# Mutating a minibinder against a Planctomycetota anti-sigma factor antagonist

The binder covered a surface formed by helices and neighboring loops of an anti-sigma factor antagonist from Planctomycetota. This surface combined exposed hydrophobic side chains with several acidic ones, and the 94-residue minibinder lay across it mainly with its first two helices. All structures and binding effects described here came from computation rather than measurement.

Target sequence: MPKRRRDVEFKEQKVGAVLVLRPEGPLKADSAEDLKNRMTQAMGESLGRCVLDASAIQFIDSRGLETLLEINEAVAQTGHLLKLCGANETVREVLDLTQLAAQFEQFPDVSSAVRSFL

Starting binder sequence: EEEKENREQLKKVIRFIRRLFRRVRAWIEEDDDDDDDDIAINFLAEILIGIERLAPSPKMRNLLRQLKEVFRKDKDPEKFEEELDYLEEEVEEQ

Structure prediction before any mutation:
Amino acid sequence: MPKRRRDVEFKEQKVGAVLVLRPEGPLKADSAEDLKNRMTQAMGESLGRCVLDASAIQFIDSRGLETLLEINEAVAQTGHLLKLCGANETVREVLDLTQLAAQFEQFPDVSSAVRSFL
Amino acid sequence: EEEKENREQLKKVIRFIRRLFRRVRAWIEEDDDDDDDDIAINFLAEILIGIERLAPSPKMRNLLRQLKEVFRKDKDPEKFEEELDYLEEEVEEQ
Repeated sequence: MPKRRRDVEFKEQKVGAVLVLRPEGPLKADSAEDLKNRMTQAMGESLGRCVLDASAIQFIDSRGLETLLEINEAVAQTGHLLKLCGANETVREVLDLTQLAAQFEQFPDVSSAVRSFL
Repeated sequence: EEEKENREQLKKVIRFIRRLFRRVRAWIEEDDDDDDDDIAINFLAEILIGIERLAPSPKMRNLLRQLKEVFRKDKDPEKFEEELDYLEEEVEEQ
């Protein structure tokens, strides 16, 4: 399939036993579905030790927000909250305005999010 | 006291939406597509829908609905900026 500039790429990185997934692009209908699939796979591979790195997400729309909630519900089955790091001002404000900020563990960067598993 | 807190929250929302609108436009303009304004409007509209559906207060939901009406009627970036200016002044007067 041809790629367009609005397509979201995903970078994946292991930091010890933790999988860090970084979407690069806006979280909207199609990229949000891809994110859900990739997060589900990462949770299985890491036995639930994964972090969503939001530092390259420029925008998040209604479908992106719903997808984050769905992912968090899956993570909650492990007794944890979804770990989110690096959110820019726009994403943080959307989470605040929708009162979803408290439903995730938020960290300023990957290092602090990874350390939270210790 | 609660009215002061609501007023400050609405002002923050208006400033945020203005910043968001400008960021969406800048991101779209990198493509040099003739349809850029329509694409930007659709992204912003979807973001506003998400915030509206999850908004915790009736005043915030009403503000977001008013902004969506502006998009529906005109899809004109300059008129959207003017509506944000008007709403910001209206909030200040409360």

Each step mutated the baseline, meaning the best design up to that point, and was compared with it. All mutations were in the binder.

## 1. A55S

A55S was predicted to help binding. In the loop after helix 2, alanine had made no stable contact, whereas serine grazed target L97. Binder E30 also came to rest against target R5. These small changes did not clearly explain the gain, but S55 entered the baseline.

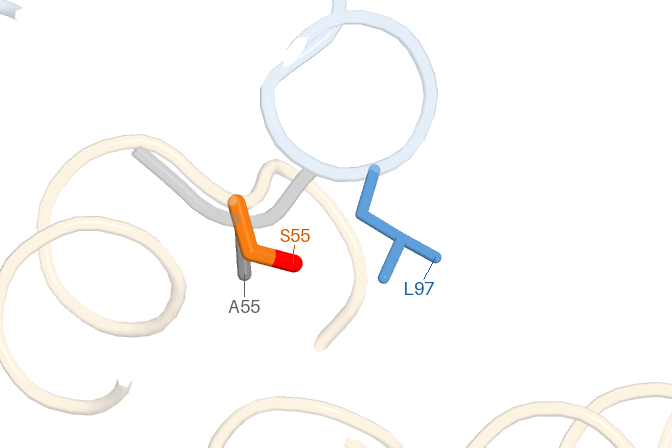
A55S near target L97, with the old side chain in gray, the new one in orange and target residues in blue. Only one of the repeated predictions is pictured each time, with dashes for its possible hydrogen bonds; some don't hold up in repeat predictions, and the text doesn't count them.

## 2. L54Y

L54Y made the modelled binder stick more tightly and was retained. On helix 2, leucine had lain against target L65 and T98. Tyrosine kept those contacts and extended to L69 and L100, suggesting that its larger ring covered a hydrophobic patch that leucine had only partly reached.

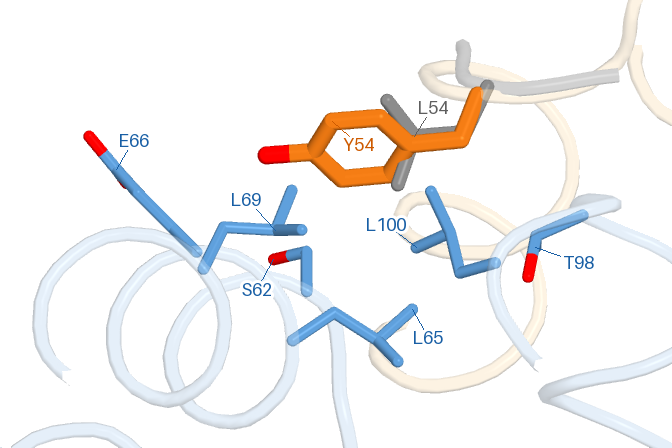
L54Y with target L65, L69, T98 and L100.

## 3. P56L

The computed effect of P56L was unfavorable, and it was dropped. Both proline and leucine contacted target Q99 from the loop, and binder R19 gained a salt bridge to target E93. The contacts did not explain the decline, although proline's rigid backbone may have helped to shape the loop.

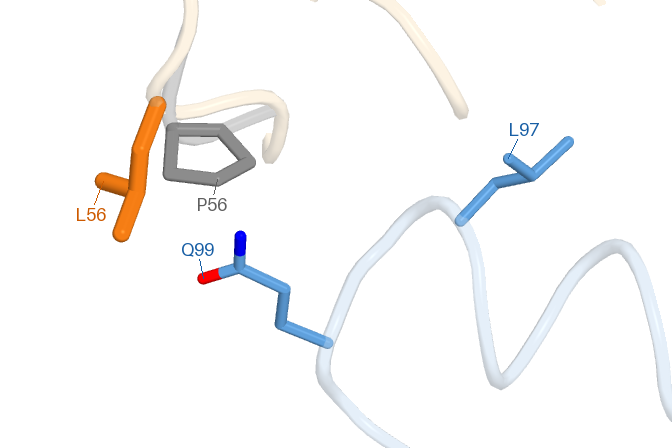
P56L with target L97 and Q99.

## 4. R23I

R23I was predicted to hurt binding severely and was discarded. On helix 1, arginine had rested against target F59, formed a salt bridge with E89 and hydrogen-bonded to T90. Isoleucine only brushed F59 and T90, and binder E30 lost its hold on target R5. This baseline may have depended on polar links that a short hydrocarbon side chain could not supply.

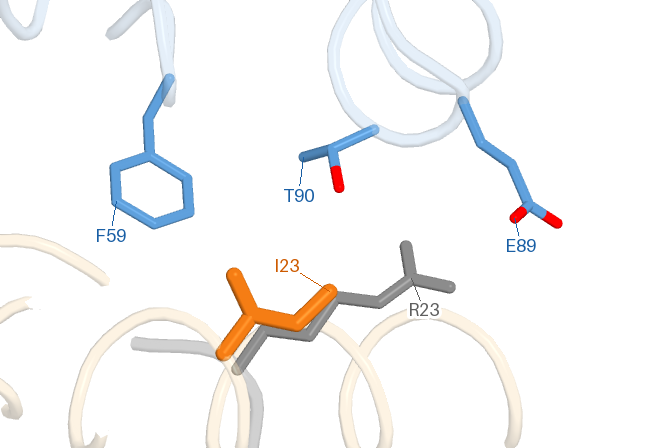
R23I with target F59, E89 and T90.

## 5. P56F

With P56F, the binder was expected to stick less tightly, so proline stayed. The ring met the same target residue, Q99, while binder R19 paired with target E93 and binder D33 touched target R4. As with leucine, added contacts elsewhere accompanied a decline, again pointing to a possible structural role for proline.

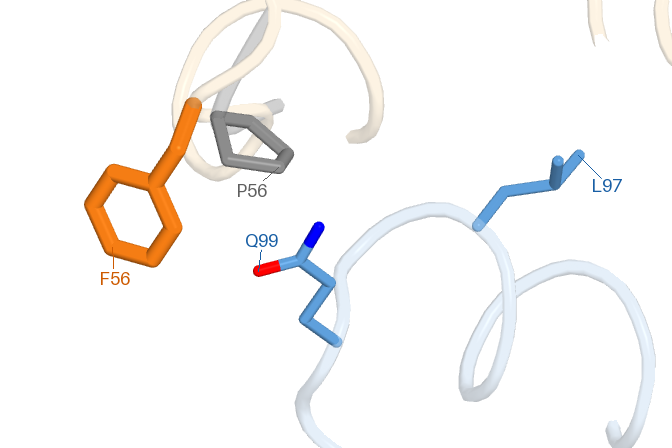
P56F with target L97 and Q99.

## 6. K12R+R19K+S57N

K12R+R19K+S57N received a favorable prediction and became the baseline. None of the original residues had engaged the target consistently. On helix 1, R12 now formed salt bridges with target E93 and D96 and lay against L97, while K19 lightly touched target E89. Loop residue N57 made no stable contact, and binder W27 and D31 lost their links to target R6.

Arginine's broad, charged tip plausibly suited the acidic pair, but its contribution was not isolated.

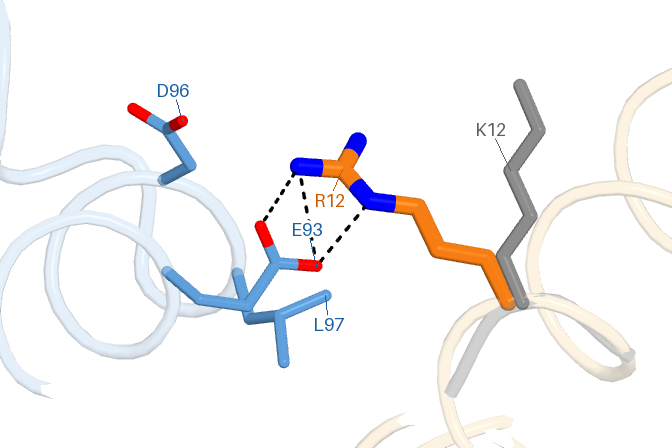
K12R with target E93, D96 and L97.

## 7. I49V

I49V seemed not to matter for predicted binding and was not kept. Isoleucine and valine both touched target S62 from helix 2, so the extra carbon of isoleucine apparently added little beside this small polar residue.

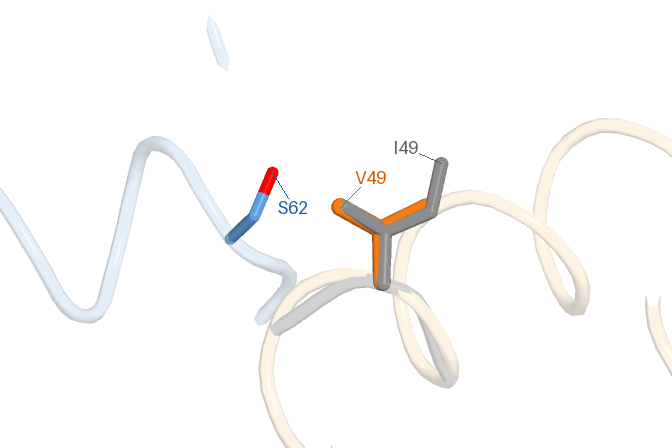
I49V with target S62.

## 8. R12V+I47L

R12V+I47L left the binder predicted to stick far less tightly, and both mutations were dropped. Binder R12 had engaged target E93, D96 and L97, while I47 on helix 2 had lain against target F59 and D61. The variant could not be placed reliably on the target, so its contacts were unknown. Lost charge, altered branching at position 47, or both could have been responsible.

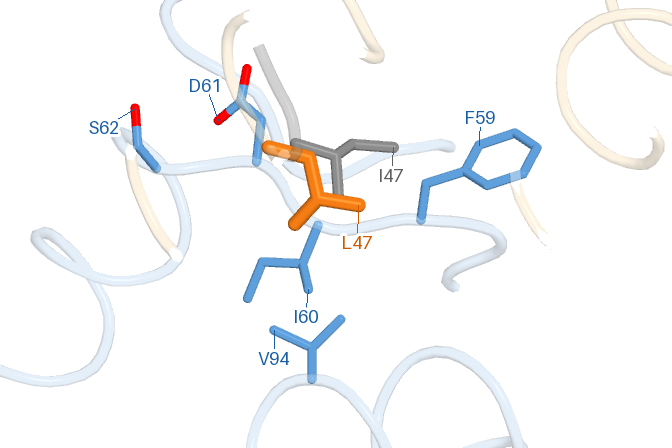
I47L with target F59, I60, D61, S62 and V94.

## 9. F16Y+I51E+P56N

The prediction for F16Y+I51E+P56N was strongly unfavorable, leaving the baseline unchanged. On helix 1, Y16 retained phenylalanine's contacts with target E93, V94 and L97 but lost T90. E51 on helix 2 gave up isoleucine's contacts with target V94 and T98, and N56 no longer held target Q99.

The binder shifted, its R23 moving from target F59 and E89 toward T90 and its F43 leaving target P26. Placing a charge at a hydrophobic contact was a plausible cost, though the three mutations could not be separated.

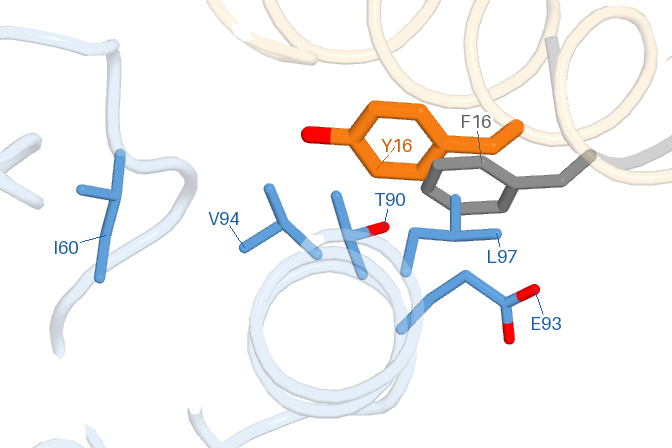
F16Y with target T90, E93, V94 and L97.

## 10. W27M

W27M appeared to hurt predicted binding badly and was set aside. From helix 1, tryptophan had spanned target P26, Q58 and F59, whereas methionine reached only F59. Binder R23 lost its salt bridge to target E89, although binder E46 gained a hydrogen bond to target S62. A thin, flexible chain probably could not replace a broad ring against these loops.

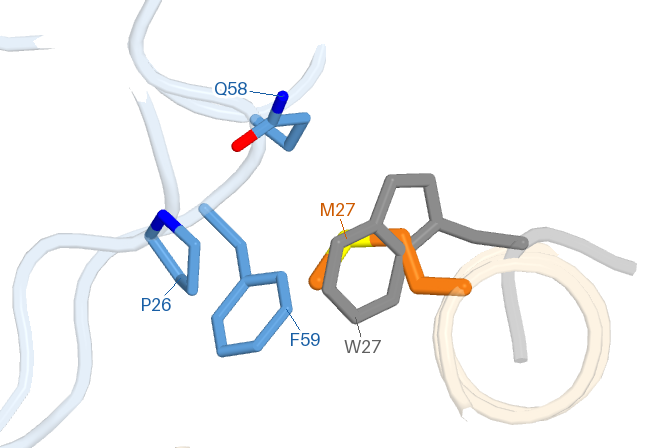
W27M with target P26, Q58 and F59.

## 11. R12Y+W27Y+E46S

After R12Y+W27Y+E46S, the modelled binder stuck about as tightly as before, and the set was not adopted. Y12 exchanged arginine's salt bridges and L97 contact for packing and a hydrogen bond with target E93. Y27 preserved the contacts with target P26, Q58 and F59, consistent with a preference for an aromatic ring.

On helix 2, S46 replaced a like-charge approach to target D61 with a hydrogen bond and kept the backbone hydrogen bond to target S62. Gains and losses may have cancelled.

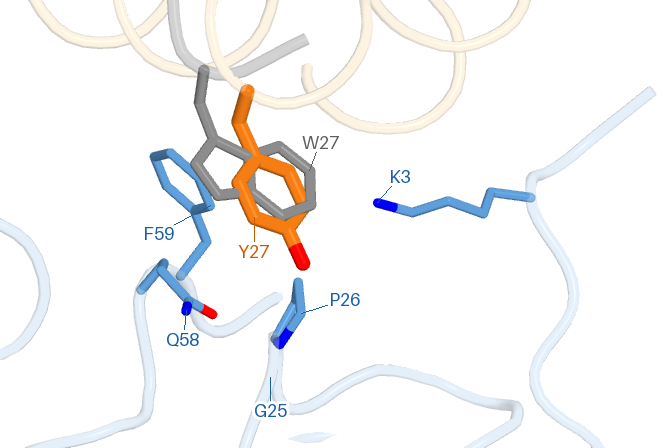
W27Y with target P26, Q58 and F59.

## 12. Y54I

Y54I was computed to be highly unfavorable, so tyrosine remained. Isoleucine still contacted target L65, T98 and L100 but lost L69, and a new hydrogen bond from binder E46 to target S62 did not compensate. Tyrosine had now outperformed both leucine and isoleucine, neither of which reached L69, suggesting that full coverage of this patch mattered.

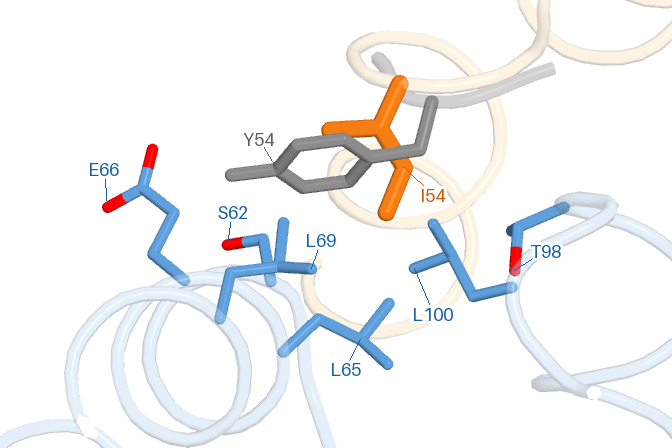
Y54I with target L65, L69, T98 and L100.

## 13. F16V

F16V seemed to hurt binding in the model and was discarded. Valine kept contact with target E93 and L97 but fell short of T90 and V94, probably leaving the site underfilled. The salt bridge to target E93 also passed from binder R12 to binder K19.

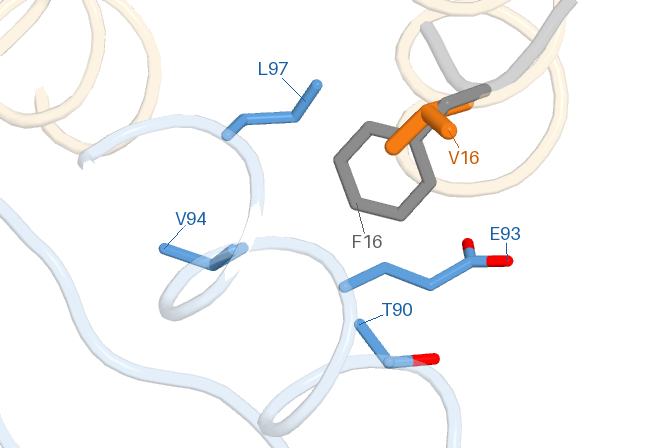
F16V with target T90, E93, V94 and L97.

## 14. V13L+I28V

V13L+I28V was expected to make the binder stick more tightly, and both helix 1 mutations were carried forward. Valine at position 13 had only skimmed target L97, whereas the longer leucine settled against it. Neither residue at position 28 engaged the target consistently. Closer hydrophobic contact was the likelier explanation, although V13L was not tested alone.

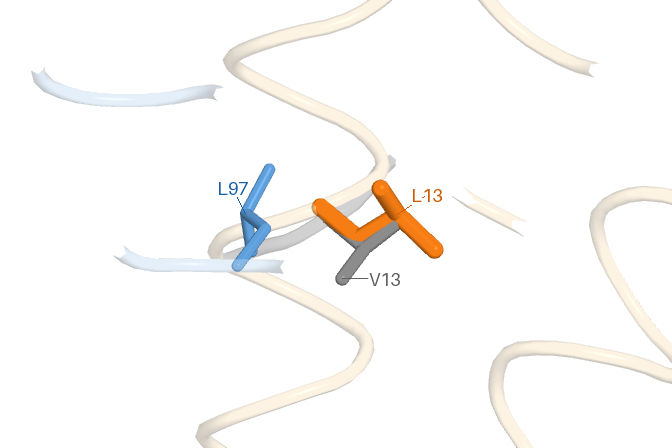
V13L with target L97.

## 15. R23I+D31N

The predicted effect of R23I+D31N was neutral, and the baseline stood. I23 gave up arginine's contact with target F59 and hydrogen bond to T90, only grazing Q58 and T90. N31 on helix 1 lost aspartate's faint contact with target R5. Binder L20 and F43 also separated from target F59 and P26, respectively.

Unlike in step 4, binder K19 rather than R23 held the salt bridge to target E89 in this baseline. That may have made arginine easier to replace, although compensation by D31N could not be excluded.

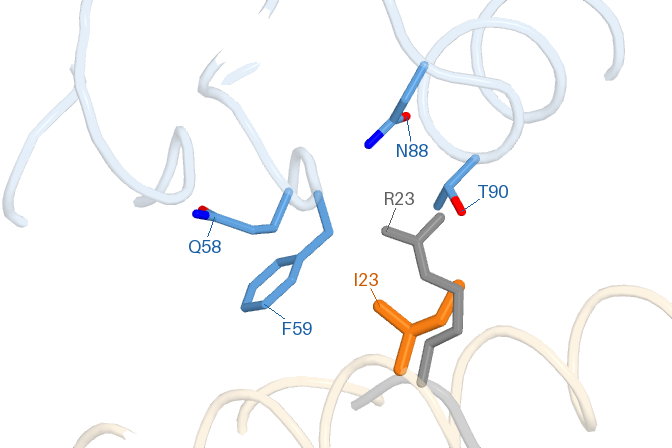
R23I with target Q58, F59 and T90.

## 16. N62E

N62E appeared not to matter for computed binding and was not retained. Binder position 62 lay on helix 3, and neither side chain made stable contact with the target. The added charge was presumably too remote to have an effect.

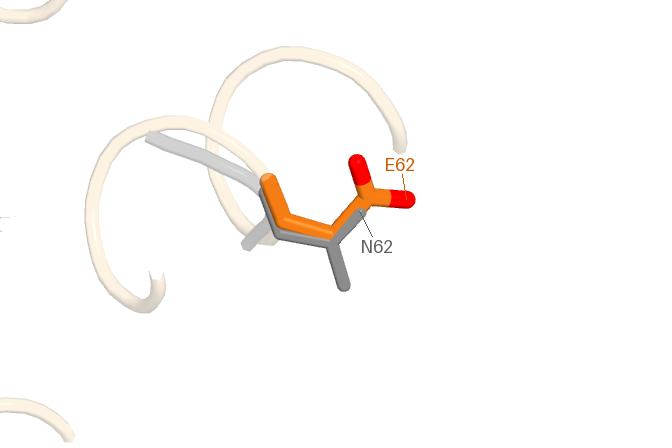
N62E, with no target residue close enough to be drawn.

## 17. I49N

With I49N, the binder was predicted to stick much as before, and isoleucine stayed. Asparagine reduced the contact with target S62 to a light touch. Together with the valine result, this suggested that position 49 contributed little and tolerated either polar or nonpolar side chains.

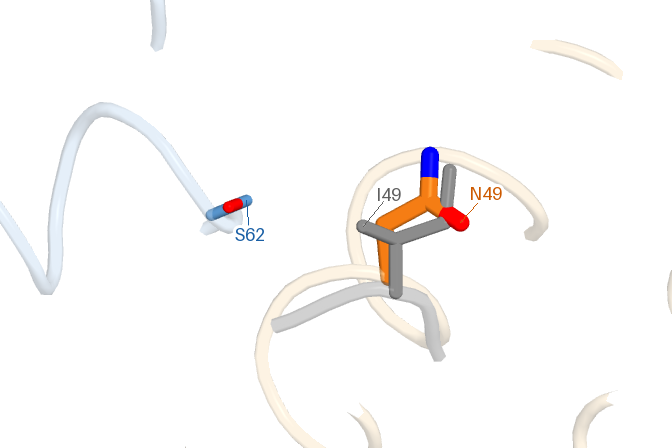
I49N with target S62.

## 18. F16Y

On its own, F16Y drew a strongly unfavorable prediction and was dropped. Tyrosine preserved the contacts with target T90, E93, V94 and L97 and added a hydrogen bond to the T90 backbone. However, binder L20 and R23 lost target F59, R23 moved against T90, and binder F43 lost target P26.

Accommodating the hydroxyl may have disturbed packing elsewhere, and could also have contributed to the decline in step 9. Together with F16V, this suggested a site closely fitted to phenylalanine.

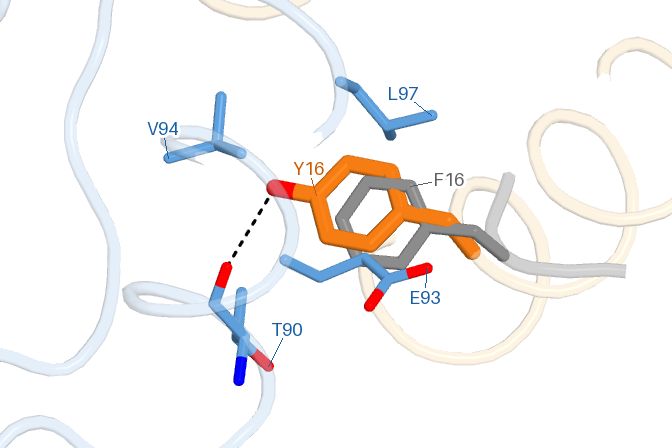
F16Y with target T90, E93, V94 and L97.

## 19. L13K

L13K was predicted to hurt binding and was not kept. Lysine still lay against target L97, as leucine had, but binder R12 lost its salt bridges to target E93 and D96. The adjacent positive charge may have displaced the arginine, while being a poorer match for a hydrophobic partner.

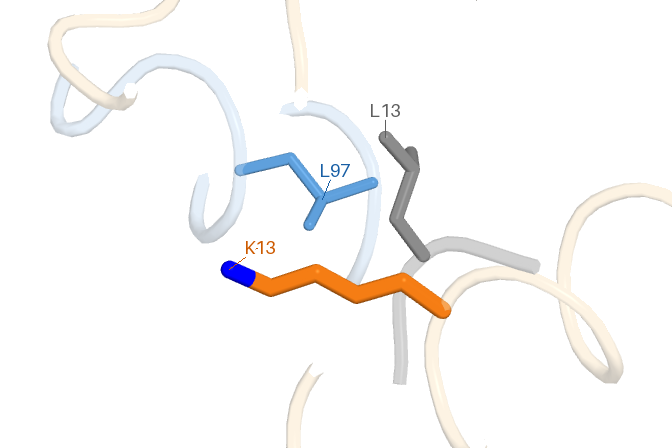
L13K with target L97.

## Final design and preferences of the target

The best design came from step 14 and carried K12R+V13L+R19K+I28V+L54Y+A55S+S57N. It was predicted to bind far better than the starting design, and its interface was modelled with confidence.

Final binder sequence: EEEKENREQLKRLIRFIRKLFRRVRAWVEEDDDDDDDDIAINFLAEILIGIERYSPNPKMRNLLRQLKEVFRKDKDPEKFEEELDYLEEEVEEQ

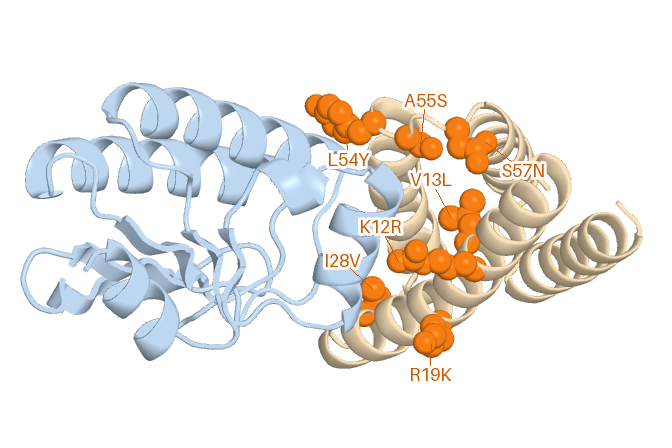
The final complex, with the target in pale blue, the binder in pale orange and side chains that differ from the start as orange spheres.

The predictions favored three aromatic anchors on the binder: phenylalanine at 16 against target T90, E93, V94 and L97; a broad ring such as tryptophan at 27 against target P26 and F59; and tyrosine at 54 across target L65, L69, T98 and L100. Hydrophobic residues supported them, with binder L13 and I51 near target L97 and binder L20, V24, F43 and I47 around target F59, although these were not individually established as essential.

Basic side chains suited the target's acidic residues in the models. Binder R12 paired with target E93 and D96, K19 with target E89, and R53 with target E66, while the value of binder R23 appeared to depend on context. Proline was preferred at binder position 56, whereas positions 49 and 62 tolerated the changes tried.

The predictions argued against replacing the aromatic anchors with smaller aliphatic side chains, adding a hydroxyl at 16, putting bulky hydrophobic residues at 56, or introducing charge at 13 and possibly 51. They favored a new contact mainly when the rest of the interface stayed largely intact.